Designing an antibody Fv against GreA

The target is transcription elongation factor GreA: MKEKQQHLTLEGIKKFQDELEFLTQVKMEEIKEKLQEARAQGDLSENAEYDAAREEQAIVYERIQELQFILKNAVVIESDETSDIINIGSTVTYKNDESTEKETFKIVGSAEANPFDNKISNESPIAQALLGKRQGESVNVSTPKGIITVSIIEVQ

The starting Fv, with heavy (H:) and light (L:) chains each numbered sequentially, is: VH: QVQLQESGPGLVKPSETLSLTCTVSGGSMSHSFYRFGWIRQPPGKGLEWIGSINYSGSSNYNPSLKSRVTISVDTSKNQFSLKMNSMTAADTAVYYCARAVSWYSSLFPFFWSRNRQYWGQGTLVTVSS VL: QSALTQPPSVSGAPGQRVAISCTGSSANIGAGYAVHWYQQLPRTAPKLLIYGNKNRRSGVPDRFSGSQSGTSASLVITGLQPEDEADYFCQSLDNSLKAVVFGTGTKVTVL

All structures and binding effects here are computed predictions, not experimental measurements.

The first trial makes H:R99I and H:R116Y in CDR-H3, and predicted affinity is far lower. Originally, H:Arg99 forms a salt bridge with GreA's Glu55, while H:Arg116 lies against its Ile59. The variant cannot be placed reliably, but removing two positive charges beside an acidic helix is a plausible cause.

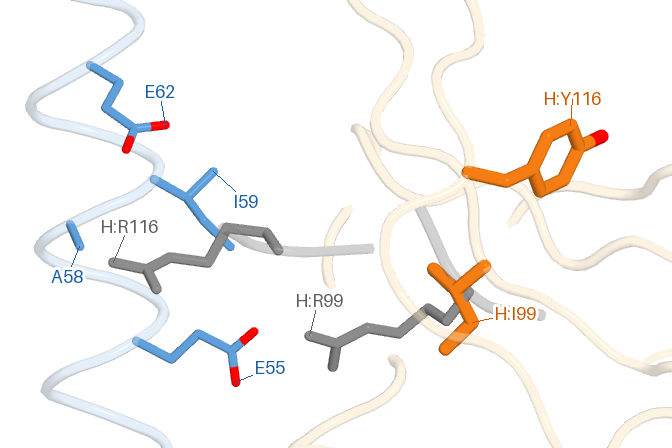
H:R99I and H:R116Y overlaid on the earlier pose, with old side chains gray, new ones orange and GreA's Glu55, Ala58, Ile59 and Glu62 blue. Only one of the repeated predictions is pictured each time, with dashes for its possible hydrogen bonds; some don't hold up in repeat predictions, and the text doesn't count them.

Pairing H:Y118F in CDR-H3 with L:Y33W in CDR-L1 is predicted to weaken binding. H:Tyr118 rests on target Glu55, and L:Tyr33 covers the target's Ala113 to Pro115 while hydrogen bonding to its Lys119 backbone. Without a dependable new structure, the missing hydroxyl and the larger ring remain equal suspects.

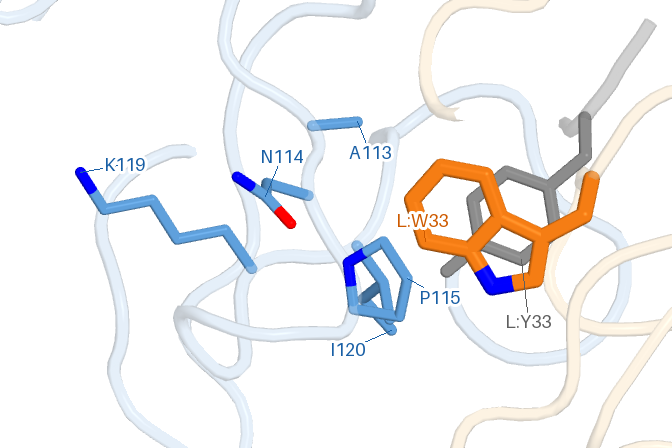
L:Y33W beside GreA's Ala113, Asn114, Pro115 and Lys119.

With H:F33K in CDR-H1 and L:K98N in CDR-L3, computed binding goes down sharply. H:Phe33 offers a nonpolar face to target Ile59, and L:Lys98 hydrogen bonds to target Asn118. The new contacts are uncertain, though lysine may suit that hydrophobic spot poorly and the shorter asparagine may lack reach.

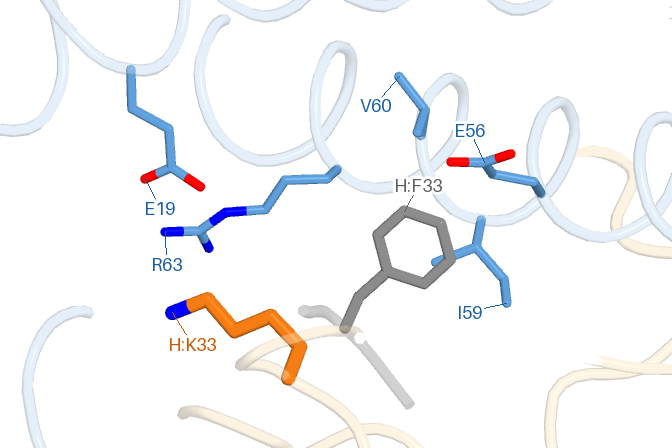
H:F33K near GreA's Glu56, Ile59, Val60 and Arg63.

H:G27F alone leaves predicted affinity about the same. This CDR-H1 glycine has no lasting contact, and the phenylalanine only grazes target Ala52 and Glu55, apparently burying too little surface to matter. The starting Fv remains the best design so far.

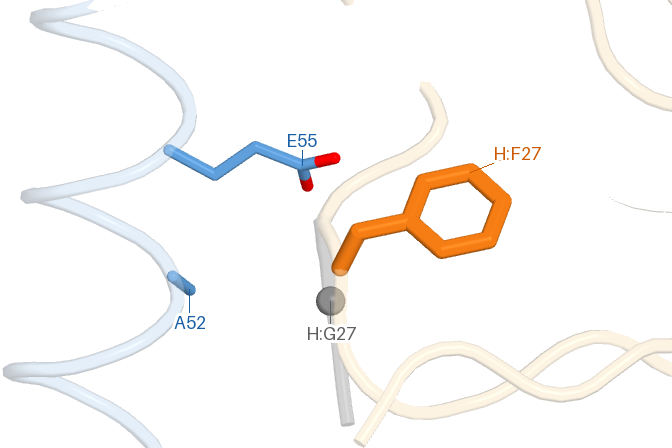
H:G27F beside GreA's Ala52 and Glu55.

Next, H:R116F with L:N95L underperforms in silico. Beforehand, H:Arg116 leans on target Ile59, and L:Asn95 in CDR-L3 sits against target Pro115 and Ile120. Both become hydrophobic, but the variant has no trustworthy binding pose, and this trial cannot separate their effects.

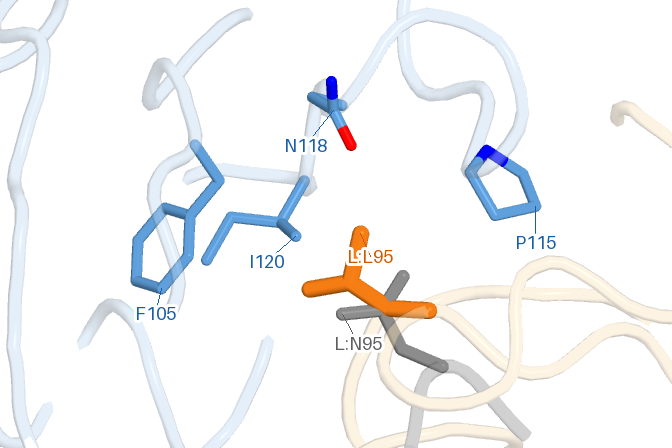
L:N95L among GreA's Phe105, Pro115, Asn118 and Ile120.

Combining H:S26Y's light-chain neighbor positions aside, the next pair is H:H31S and L:S26Y, and predicted affinity is higher. In CDR-L1, L:Ser26 only brushes target Ile126, whereas tyrosine settles against GreA's Pro125, Ile126, Val141, Thr143 and Ile148 and hydrogen bonds to its Ser142 backbone. A ring seems well suited to this largely nonpolar patch. In CDR-H1, H:Ser31 gives up histidine's packing on target Glu56 but keeps a hydrogen bond to it and adds one to target Lys27. Either change could contribute, and both are carried forward.

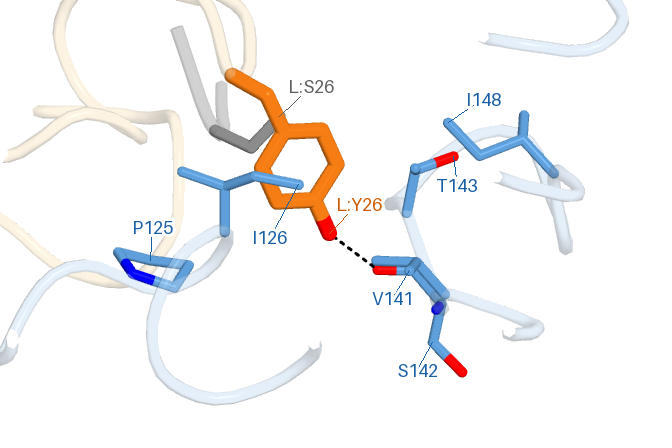
L:S26Y with GreA's Pro125, Ile126, Val141, Ser142, Thr143 and Ile148.

Adding H:S28V in CDR-H1 and L:G30F in CDR-L1 is expected to hurt. The valine, like the serine, hardly reaches GreA. L:Gly30 makes a backbone hydrogen bond with target Ile126, which phenylalanine trades for packing on target Pro125 and Val141. Hydrogen bonds from the heavy chain to target Lys27 and Glu55 also disappear, suggesting that the added bulk shifts the Fv.

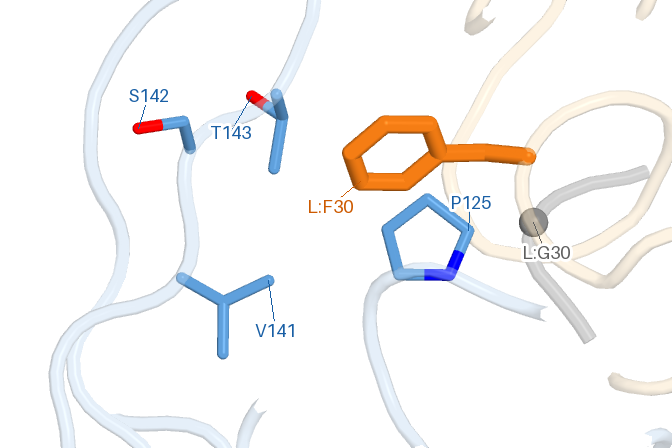
L:G30F near GreA's Pro125, Val141, Ser142 and Thr143.

Two CDR-L3 changes, L:D94Y and L:S96V, send computed binding far down. Tyrosine loses the aspartate's faint contact with target Pro115, and valine merely skims target Glu103 where serine makes a hydrogen bond. H:Ser31 also loses its bond to target Lys27. Which change costs more is unclear, and neither is kept.

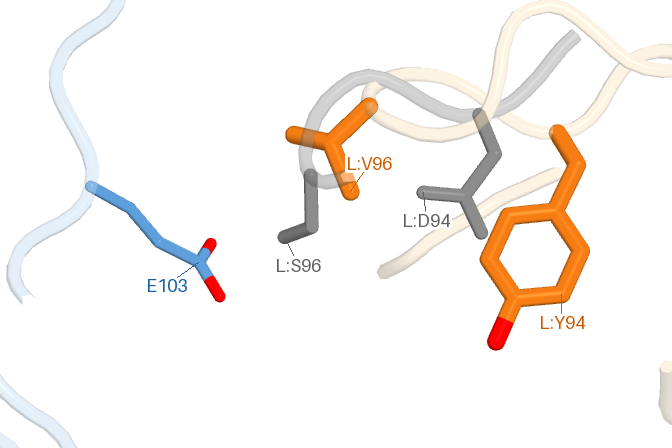
L:D94Y and L:S96V with GreA's Glu103.

L:N95L on its own is predicted to strengthen binding. In the best design so far, the asparagine touches target Pro115, while leucine also reaches target Phe105 and Asn118. A nonpolar side chain probably fits better between the proline and phenylalanine rings. The H:Ser30 backbone gains a hydrogen bond to target Lys27 as well. The leucine stays, and suspicion for its earlier result shifts toward H:R116F.

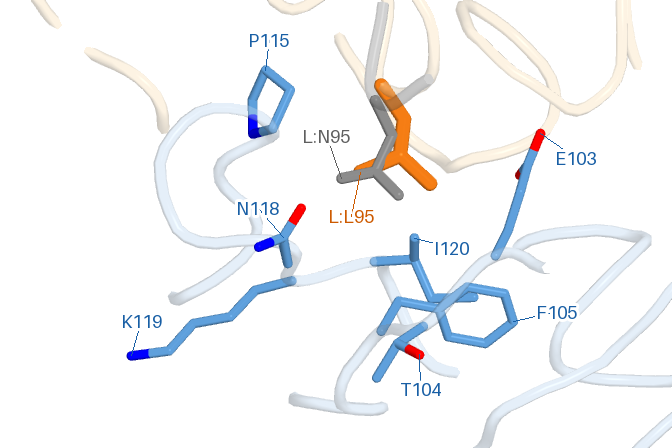
L:N95L surrounded by GreA's Phe105, Pro115, Asn118 and Ile120.

H:S59A together with the reversal L:Y26S gives lower predicted affinity. Neither serine nor alanine makes steady contact at the CDR-H2 position, while the reversal reduces packing on target Ile126 to a glancing touch. That points to the tyrosine's value, without isolating it.

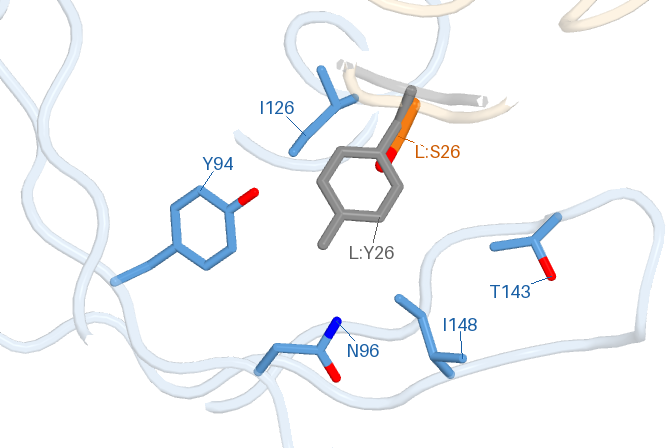
L:Y26S near GreA's Tyr94, Ile126, Thr143 and Ile148.

The pair H:V101Y and L:G30S underperforms badly in silico. In CDR-H3, H:Val101 sits on target Ile59, but tyrosine hydrogen bonds to target Glu66 instead. L:Ser30 makes a backbone bond with target Ile126, which glycine only skims in the current model, yet neighboring L:Ala31 loses its hold on target Ile120 and Ser121. New contacts, including a salt bridge from H:Arg116 to target Glu55, apparently cannot compensate.

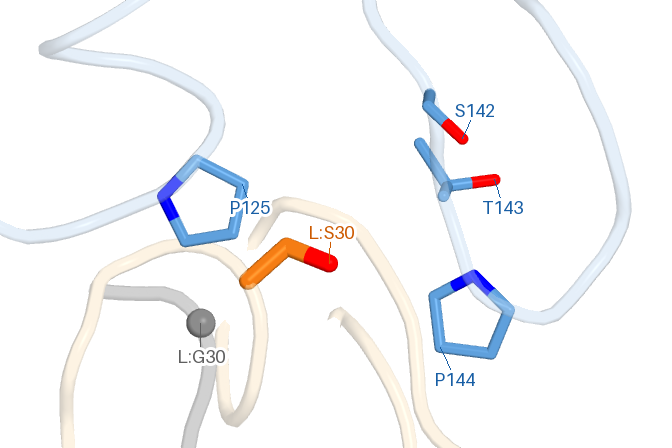
L:G30S beside GreA's Pro125, Ser142, Thr143 and Pro144.

L:G32A with L:K98N is expected to hurt greatly. L:Gly32 in CDR-L1 lightly touches target Ser121 and Ser124, while L:Lys98 lies along target Phe116 and hydrogen bonds to target Asn118. No reliable pose emerges. Both trials containing L:K98N fare poorly, which suggests that the lysine matters, although each includes another change.

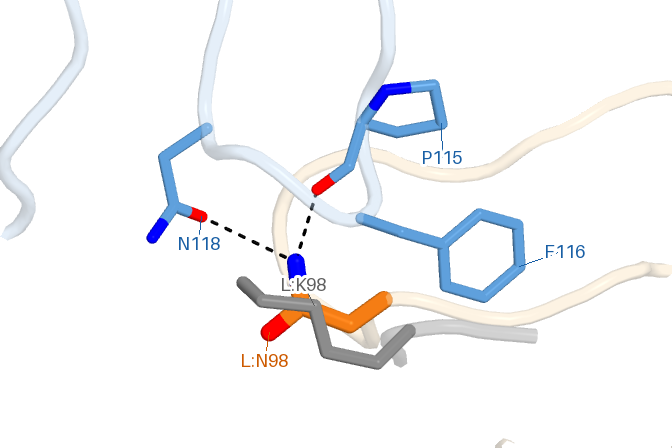
L:K98N with GreA's Pro115, Phe116 and Asn118.

With H:Y104K and L:S96L, computed binding goes up, and both are kept. The CDR-H3 position has no stable target contact as tyrosine or lysine. L:Leu96 replaces serine's hydrogen bond to target Glu103 with packing, so that bond appears dispensable. Elsewhere, H:Phe33, H:Tyr34 and H:Trp103 gain contacts with GreA's Glu56, Glu55 and Leu23, respectively, while H:Ser30 and H:Asn60 lose theirs with its Lys27 and Phe116. The local contacts do not clearly explain the gain.

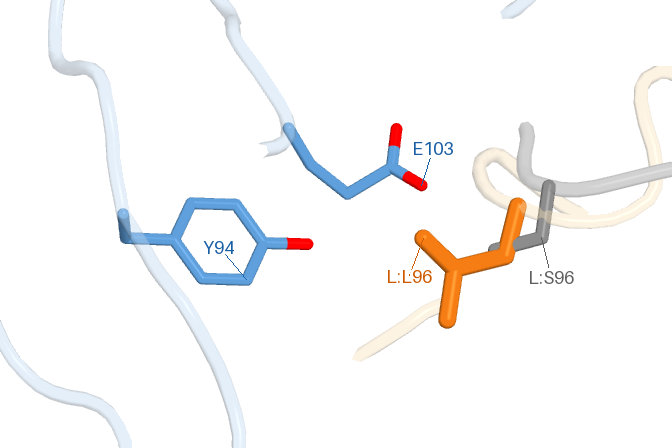
L:S96L near GreA's Tyr94 and Glu103.

H:R116F alone is predicted to weaken binding severely. The arginine now both rests on target Ile59 and forms a salt bridge with target Glu62. Phenylalanine could supply nonpolar surface but no charge, which may be why this variant cannot be positioned with confidence.

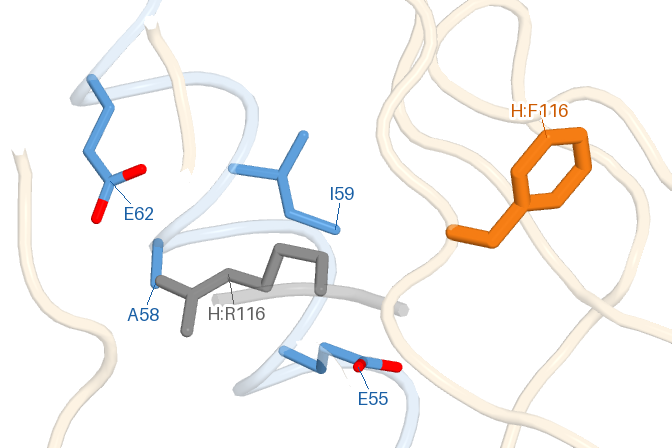
H:R116F overlaid on the earlier pose, beside GreA's Glu55, Ala58, Ile59 and Glu62.

The best design overall carries H:H31S, H:Y104K, L:S26Y, L:N95L and L:S96L. Its interface is confidently modelled, and its predicted affinity is far higher than that of the starting Fv.

Its sequence is: VH: QVQLQESGPGLVKPSETLSLTCTVSGGSMSSSFYRFGWIRQPPGKGLEWIGSINYSGSSNYNPSLKSRVTISVDTSKNQFSLKMNSMTAADTAVYYCARAVSWKSSLFPFFWSRNRQYWGQGTLVTVSS VL: QSALTQPPSVSGAPGQRVAISCTGSYANIGAGYAVHWYQQLPRTAPKLLIYGNKNRRSGVPDRFSGSQSGTSASLVITGLQPEDEADYFCQSLDLLLKAVVFGTGTKVTVL

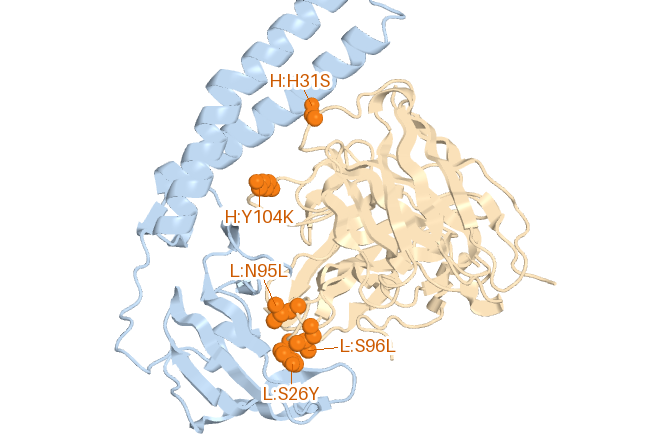
The final complex, with GreA pale blue, the Fv pale orange and side chains that differ from the start as orange spheres.

The predictions favor a binder that holds two regions of GreA. Along the target helix bearing Glu55 to Arg63, they favor nonpolar packing around its Ile59 from H:Phe33, H:Tyr34, H:Val101 and H:Trp103. Polar partners flank that cluster: H:Arg99 and H:Arg116 pair with target Glu55 and Glu62, and the small H:Ser31 links target Lys27 and Glu56.

On GreA's loops and strands, they favor an aromatic L:Tyr26 against target Ile126 and a hydrophobic L:Leu95 between target Phe105 and Pro115, the latter being the only gain traced to a single change. L:Tyr33 and the long L:Lys98 hold the target loop around Pro115 and Phe116, and leucine is accommodated at L:96.

The clearest thing to avoid is an aromatic replacement for H:Arg116. Paired changes also argue, less directly, against removing H:Arg99, shortening L:Lys98, putting a charge at H:33, or enlarging H:Val101, L:Asp94 and the CDR-L1 glycines L:Gly30 and L:Gly32.